A surface rich in charged side chains and exposed backbone is an awkward one to bind, because every polar group that gives up its water needs a new partner in the right place. That was the problem posed by this site on a bacterial DsrE/DsrF-like family protein, where helices, strands and loops met. The binder was a nanobody. All structures and binding outcomes described here came from computational prediction, and none was measured in an experiment.

Target sequence: MKKILVSLGVSLLLTTSSFADDNSAKGLNIIITSGDAQTQMMGMVLSTMTLKQGKEVNMTLCSNAGDLAIKNTESPKLKPQDKSPKMLLDNLIKNGAKVQVCPLYLPNIEKTESDLIDGVTVAKPNEVASKLLDKNYQNLSY

Starting nanobody: EVQLVESGGGVVQPGGSLRLSCVASRITISDYAIAWYRQTPGNQRDWLATISVSGNTNYADSVKGRFTVSRDNAKNTVYLQMNSLRPEDTALYYCRDGGHDYWGQGTLVTVSS

Here is the predicted structure of the unmutated complex.
Amino acid sequence: MKKILVSLGVSLLLTTSSFADDNSAKGLNIIITSGDAQTQMMGMVLSTMTLKQGKEVNMTLCSNAGDLAIKNTESPKLKPQDKSPKMLLDNLIKNGAKVQVCPLYLPNIEKTESDLIDGVTVAKPNEVASKLLDKNYQNLSY
Amino acid sequence: EVQLVESGGGVVQPGGSLRLSCVASRITISDYAIAWYRQTPGNQRDWLATISVSGNTNYADSVKGRFTVSRDNAKNTVYLQMNSLRPEDTALYYCRDGGHDYWGQGTLVTVSS
């Protein structure tokens, strides 16, 4: 019986030194306009995953999506996790996402800033536009 | 193991001020969103304020305008400046990061005459 000396599966160690730089965006600019719960949830989930990567989230809620930011409103729970868009929004705020409503939202539903859930502010159009034009951010709209 | 240590609590009269400190070990505090909570006996912890990685700040309505969260990266510290203190601000105060499920001992604030 000849013993075959050593079939070494050579694991070639790829030297990837010098690739430690993060070339991804600094964060996500997301505008949500839809009143549809599943559409809103997509925006909330992607924003949550963005925060988990240590990246910034700038969220602007416009039109029917502004309702998520009003005290005492409910949004439906969605399968499979039985979570609602509003539940994820609350967690995003507590984890440092910047969440604002469009300046047209409150006056067109006859409400004031005191009707917003804690941590939500009214957007300034020039500041939102500057963030959308900043090449360090990715822009999404739902 | 990573720890966040709260300090700066004490006894103060109504209308007074205190600054709480949250000092991190084994992490760079600016890489995390840091939140302040408080708790009274028999109740859940209430969220008060958060400073994000980018320096964005969010506040609960109950403290907005009276409390300010800030960060000093050189000292690896997050602060909660509490002004215009009221008896209802009496509580045990905690800081927490979103990446670690650790609650320290907290720092006690008592507001009474």

Residues are numbered sequentially along each chain, not by an antibody convention. In the starting model, the nanobody's second complementarity-determining region (CDR2) made most of the contacts, running along target residues Ile93 to Lys98 and reaching Glu56 and Gly119. In the framework, Trp47 lay against target Lys94, while Asp61 formed a salt bridge with target Lys71 and a backbone hydrogen bond to target Asp118, despite their like charges. Each variant was made from, and compared with, the best design up to that point, called the template.

## Variant 1: Asn58 to Tyr

Replacing Asn58 with Tyr in CDR2 sent computed binding far down. The asparagine had packed against target Ile93 and hydrogen-bonded to the backbone of Ile93 and Ala97. With tyrosine, the model could not place the nanobody reliably. A large ring probably could not reproduce the close fit of a small amide.

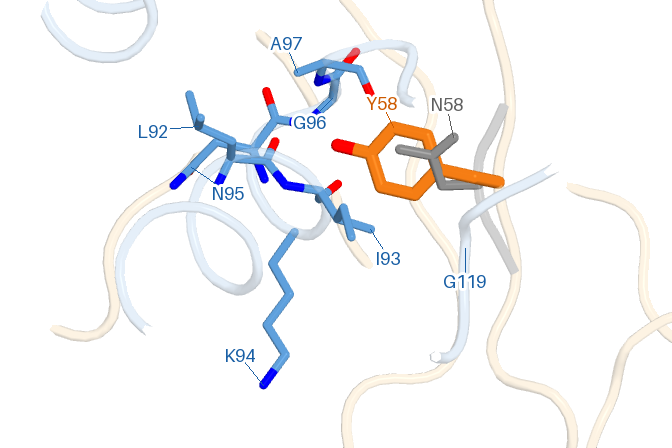
Asn58 to Tyr, overlaid on the earlier pose near target Ile93 and Ala97, with the old side chain gray, the new one orange and target residues blue. Only one of the repeated predictions is pictured each time, with dashes for its possible hydrogen bonds; the text goes by what most predictions agree on, which may be fewer bonds.

## Variant 2: Tyr59 to Pro

Computed binding fell steeply when Tyr59 was changed to Pro, and no dependable complex emerged. This CDR2 residue had made a backbone-to-backbone hydrogen bond with target Gly119. Proline lacks an amide hydrogen and restricts the chain, so it may have distorted the segment that also carried Asn58.

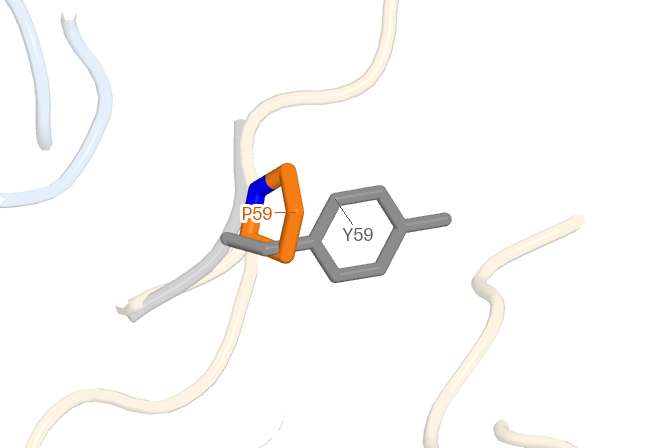
Tyr59 to Pro, overlaid on the earlier pose, with no target residue close enough to draw.

## Variant 3: Ala33 to Tyr

Ala33 to Tyr, in CDR1, lowered computed binding greatly. The alanine had only grazed target Asn95, and the variant had no well-defined binding position. A light contact need not mean spare room, and the ring was probably too large.

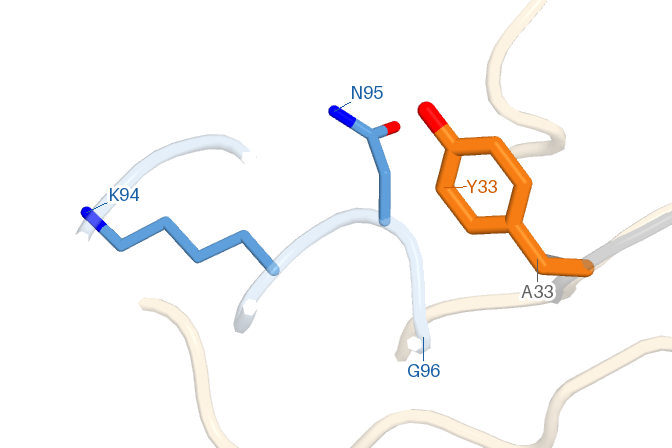
Ala33 to Tyr, overlaid on the earlier pose beside target Lys94, Asn95 and Gly96.

## Variant 4: Ser52 to Asp

With Ser52 changed to Asp, computed binding dropped sharply. This CDR2 serine had rested on target Gly96, whereas the aspartate variant could not be docked with certainty. Burying a carboxylate against backbone, not far from the target's acidic Glu56, was a plausible cost.

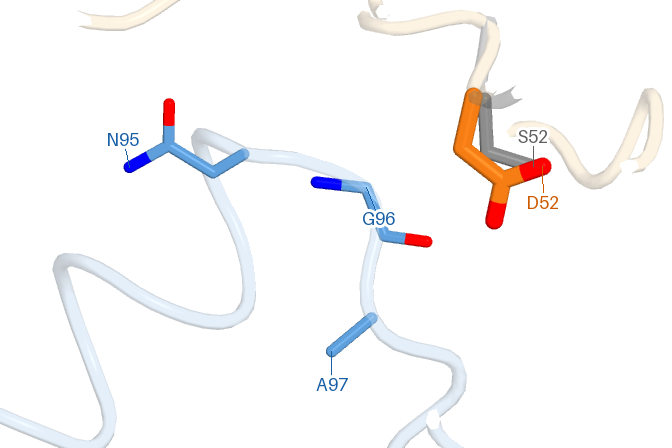
Ser52 to Asp, overlaid on the earlier pose beside target Asn95, Gly96 and Ala97.

## Variant 5: Ala35 to Lys and Gly98 to Asn

Together, Ala35 to Lys in CDR1 and Gly98 to Asn in CDR3 brought a large fall in computed binding. The original residues had just brushed target Lys94 and Asn95, respectively, and the new complex was too uncertain to inspect. Both replacements added bulk, and one put positive charge near Lys94, but their effects could not be separated.

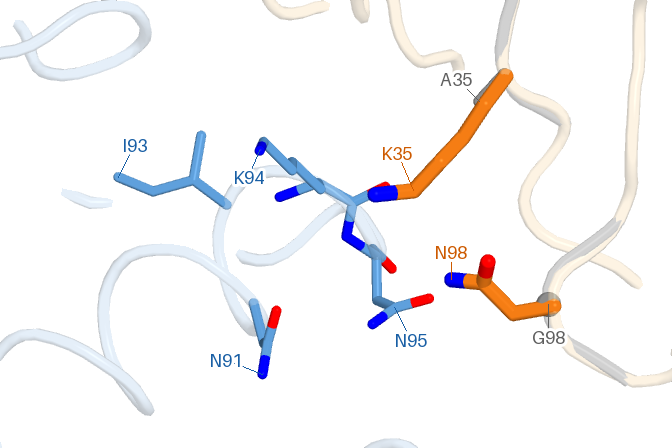
Ala35 to Lys and Gly98 to Asn, overlaid on the earlier pose near target Lys94 and Asn95.

## Variant 6: Asn58 to Asp

Asn58 to Asp also took computed binding far down, leaving no trustworthy arrangement of the chains. Aspartate has nearly the shape of asparagine but is charged and cannot donate a hydrogen bond. Size alone therefore seemed insufficient for engaging the target backbone at Ile93 and Ala97.

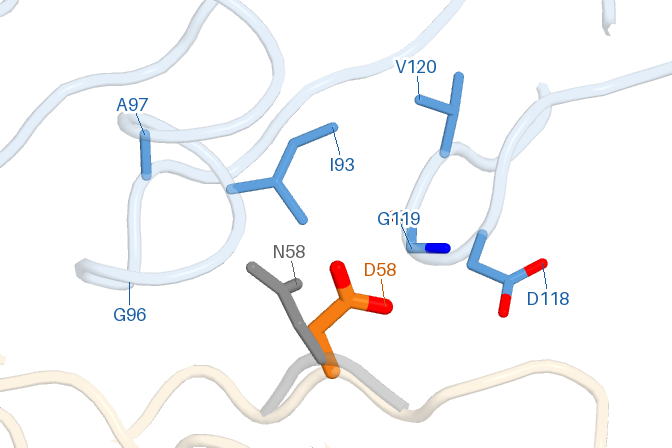
Asn58 to Asp, overlaid on the earlier pose near target Ile93, Ala97 and Asp118.

## Variant 7: Ser52 to Gly and Ser54 to Tyr

Computed binding was much lower after the paired replacements Ser52 to Gly and Ser54 to Tyr. These CDR2 serines had lain against target Gly96 and Glu56, respectively, and without them the model found no settled complex. Lost packing at the first position or crowding at the second could have been responsible.

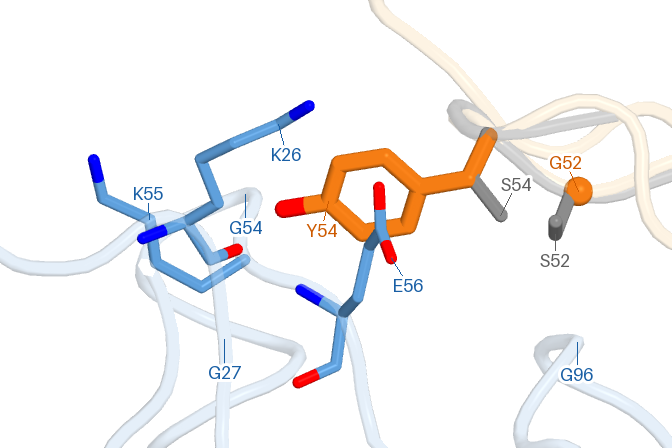
Ser52 to Gly and Ser54 to Tyr, overlaid on the earlier pose near target Glu56 and Gly96.

## Variant 8: Ser54 to Arg and Asn56 to Ile

Combining Ser54 to Arg with Asn56 to Ile in CDR2 cut computed binding heavily. Arginine might have been expected to pair with target Glu56, but no credible complex formed. Its length may have been an obstacle, or the fault may have lain with isoleucine, which replaced an amide that had packed against target Lys98.

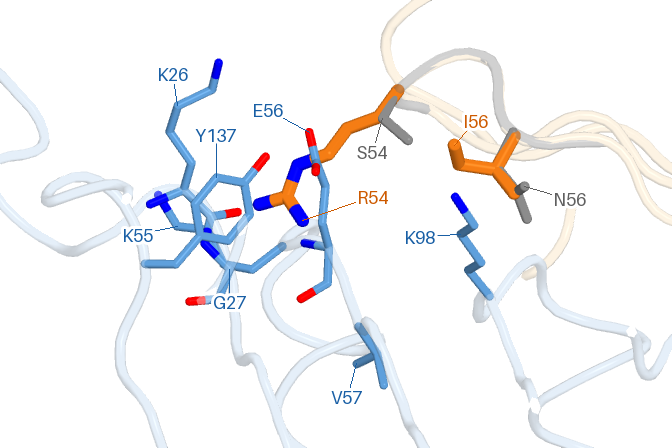
Ser54 to Arg and Asn56 to Ile, overlaid on the earlier pose near target Glu56 and Lys98.

## Variant 9: Asn56 to Phe and Asn58 to Gln

Asn56 to Phe together with Asn58 to Gln drove computed binding well down, and the docking became unreliable. Glutamine kept the amide but extended it, possibly beyond the geometry needed at target Ile93 and Ala97. The new ring beside target Lys98 could equally have contributed.

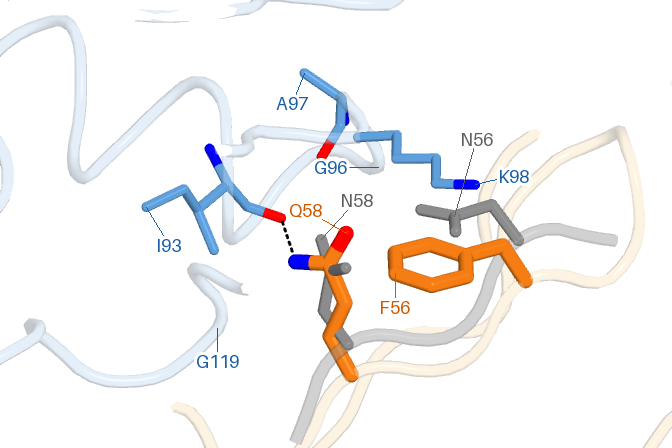
Asn56 to Phe and Asn58 to Gln, with target Ile93, Ala97 and Lys98.

## Variant 10: Ser54 to Leu

On its own, Ser54 to Leu produced a steep decline in computed binding. Where serine had fitted against target Glu56, leucine gave no convincing complex. This single replacement suggested that a bulky, nonpolar group was poorly suited to the space beside the glutamate.

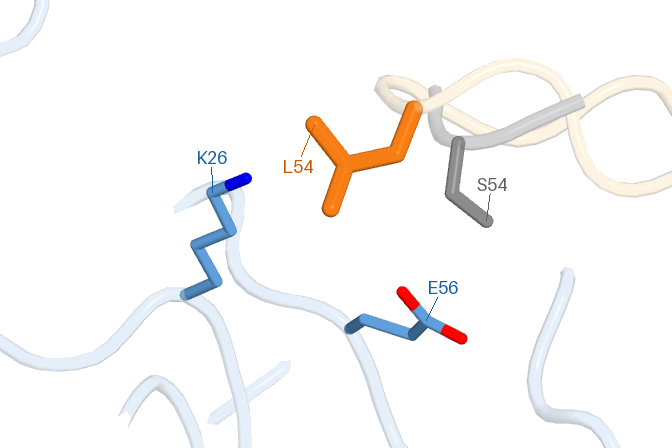
Ser54 to Leu, with target Lys26 and Glu56.

## Variant 11: Asn58 to Thr

Computed binding went far down with Asn58 to Thr, and the nanobody's position was again unresolved. Threonine is small and polar, but its hydroxyl probably could not bridge the target backbone at Ile93 and Ala97. Taken together, the replacements here pointed to a need for both the reach and the chemistry of asparagine.

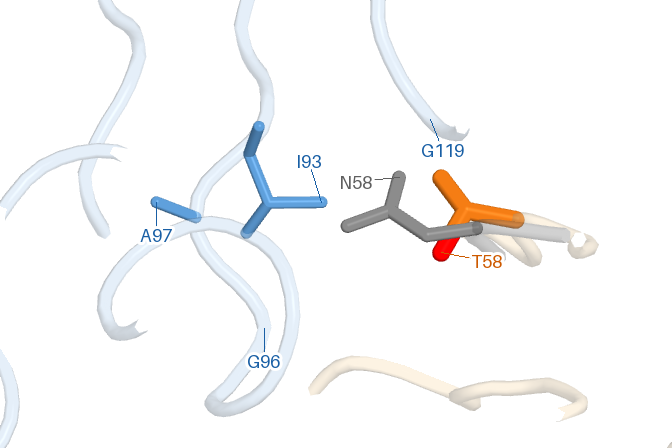
Asn58 to Thr, with target Ile93, Gly96 and Ala97.

## Variant 12: Thr28 to Pro

Thr28 to Pro, in CDR1, raised computed binding, and this variant became the template. Neither residue made persistent contact with the target, so the contacts did not explain the gain. Proline may have stiffened the loop in a useful shape.

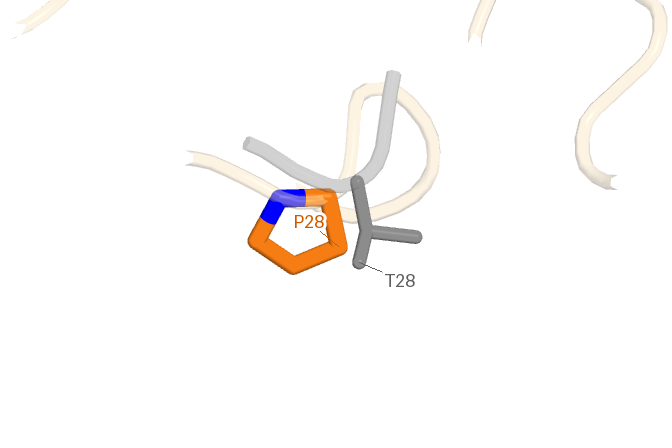
Thr28 to Pro, with no target residue close enough to draw.

## Variant 13: Tyr32 to Leu and Gly99 to Phe

Computed binding went up with Tyr32 to Leu in CDR1 and Gly99 to Phe in CDR3. Position 32 had no lasting target contact before or after. Gly99 had none either, but the phenylalanine packed against target Leu51, Lys52 and Asn95, and the nanobody's Thr50 also came to rest on Asn95. A leucine and the hydrocarbon stem of a lysine make a suitable bed for an aromatic ring. That offered a likely explanation, although the replacements were not tested separately. Both joined Pro28 in the template.

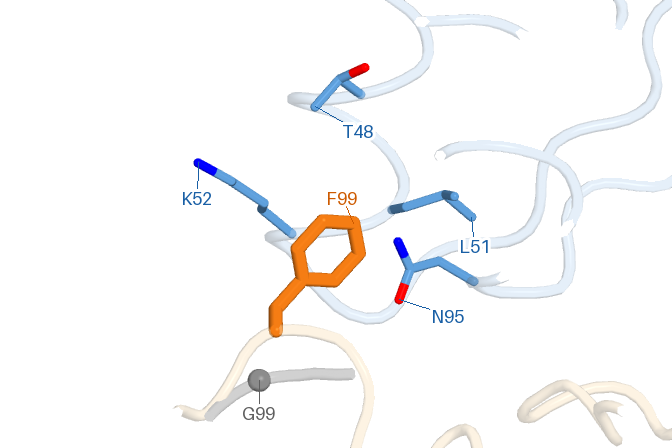
Gly99 to Phe, with target Thr48, Leu51, Lys52 and Asn95.

## Variant 14: Ser54 to Arg and Phe99 to Gly

Ser54 to Arg, paired with the reversal of Phe99 to Gly, caused a large drop in computed binding. The ring that had covered target Leu51, Lys52 and Asn95 was gone, a long side chain replaced the serine beside target Glu56, and no reliable complex remained. Earlier templates had docked with Gly99, which cast suspicion on the arginine without isolating it.

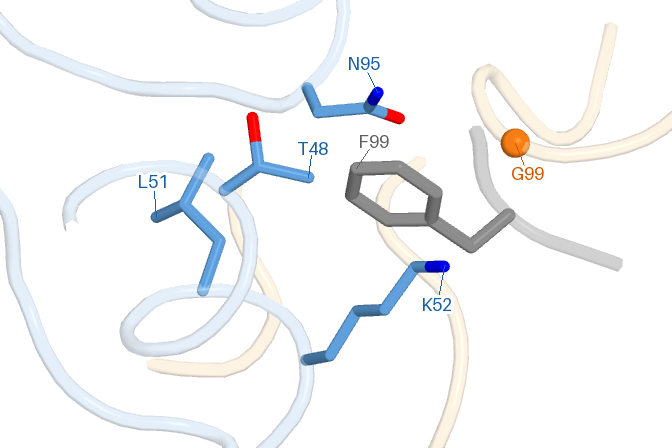
Phe99 to Gly, with target Thr48, Leu51, Lys52 and Asn95.

## Variant 15: Tyr59 to Met

Tyr59 to Met left computed binding essentially unchanged, and the template kept its tyrosine. The backbone hydrogen bond to target Gly119 gave way to glancing contact with Asp118 and Gly119. Neither that bond nor the ring seemed indispensable, so the earlier loss with proline more likely reflected its constraint on the chain.

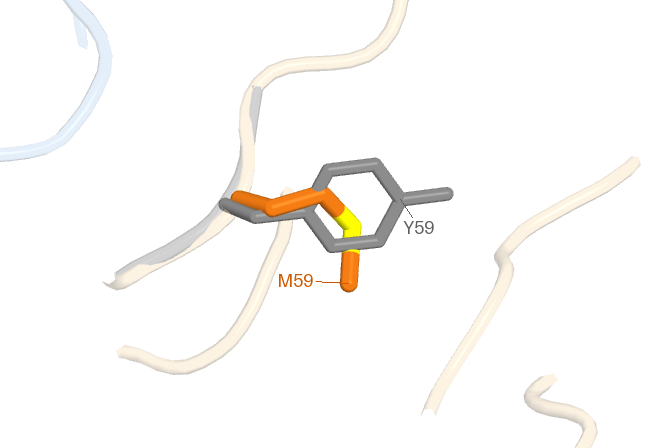
Tyr59 to Met, with no target residue close enough to draw.

## Variant 16: Ser54 to Gly

Changing Ser54 to Gly increased computed binding. The serine had simply packed against target Glu56, whereas glycine hydrogen-bonded to it through the backbone. The nanobody's Val53 backbone and Ser52 gained hydrogen bonds to the same glutamate. Removing the side chain apparently let the loop close around the carboxylate, consistent with the losses in every variant carrying a larger residue here. Gly54 was carried into the template.

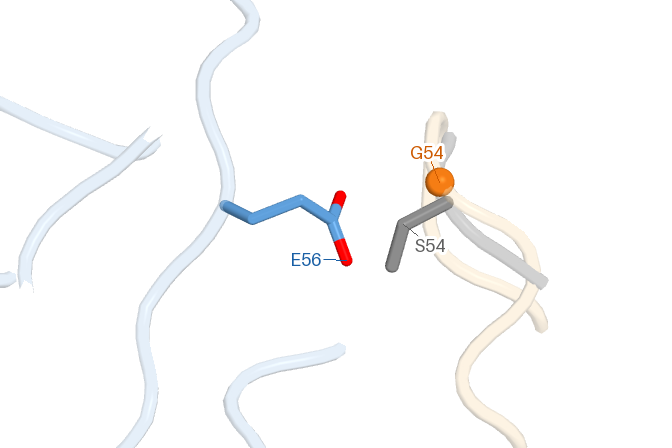
Ser54 to Gly, with target Glu56.

## Variant 17: Val53 to Ile

Val53 to Ile, in CDR2, brought computed binding down. Isoleucine packed against target Lys52 and Gly54, while the nanobody's Ala33 and Asn58 gained contact with target Asn95 and Gly96, respectively. However, the hydrogen bonds from nanobody positions 52 to 54 to target Glu56 disappeared, as did the packing of Ser52 on Gly96. An extra carbon seemed to have shifted the loop, trading well-aligned polar bonds for less valuable packing. Valine was retained.

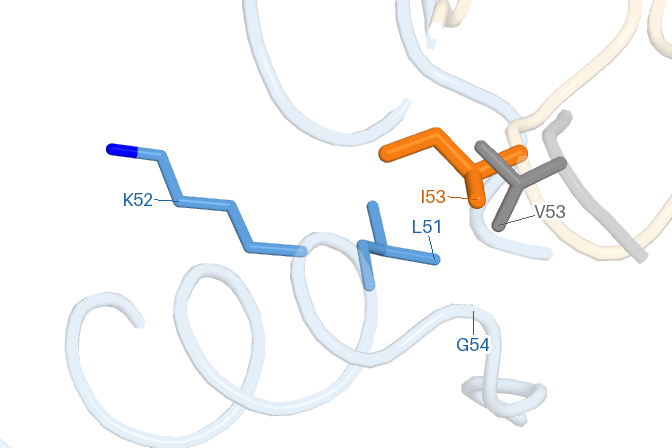
Val53 to Ile, with the old binder overlaid on the new pose near target Leu51, Lys52 and Gly54.

## What the predictions favored

The best design was variant 16, which carried Thr28 to Pro, Tyr32 to Leu, Ser54 to Gly and Gly99 to Phe. Its computed binding was far above that of the starting nanobody, and its interface was modelled with confidence.

Final nanobody: EVQLVESGGGVVQPGGSLRLSCVASRIPISDLAIAWYRQTPGNQRDWLATISVGGNTNYADSVKGRFTVSRDNAKNTVYLQMNSLRPEDTALYYCRDGFHDYWGQGTLVTVSS

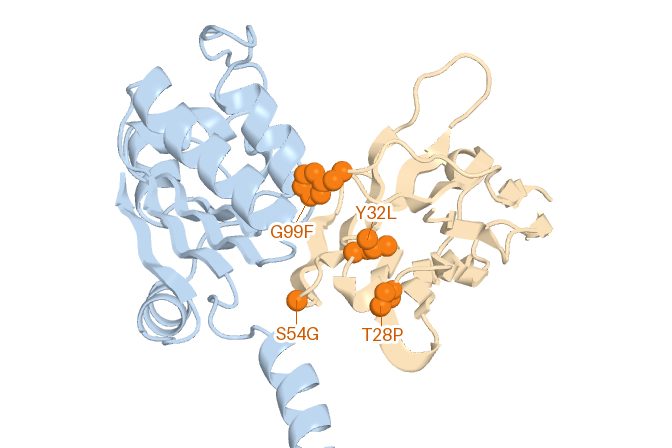
The final complex, with the target pale blue, the nanobody pale orange and side chains that differ from the start as orange spheres.

The predictions favored a compact, largely polar CDR2 fitted to the target's backbone. Asn58 bonded to target Ile93 and Ala97, Thr50 to Lys94, and Asn56 to Gly96. Target Glu56 was best met by Ser52 and the backbone of Val53 and Gly54. Around this core, nanobody Trp47 packed against target Ile93, Lys94 and Asp118, Asp61 paired with Lys71, and aromatic Phe99 covered Leu51, Lys52 and Asn95. Position 59, near target Gly119, accepted either tyrosine or methionine.

The predictions argued against replacing the nanobody's Asn58, enlarging positions 33, 53 or 54, or placing aspartate at 52 or proline at 59. Added bulk appeared welcome at CDR3 position 99, while in CDR2 the model preferred small residues that let hydrogen-bonding groups reach the target.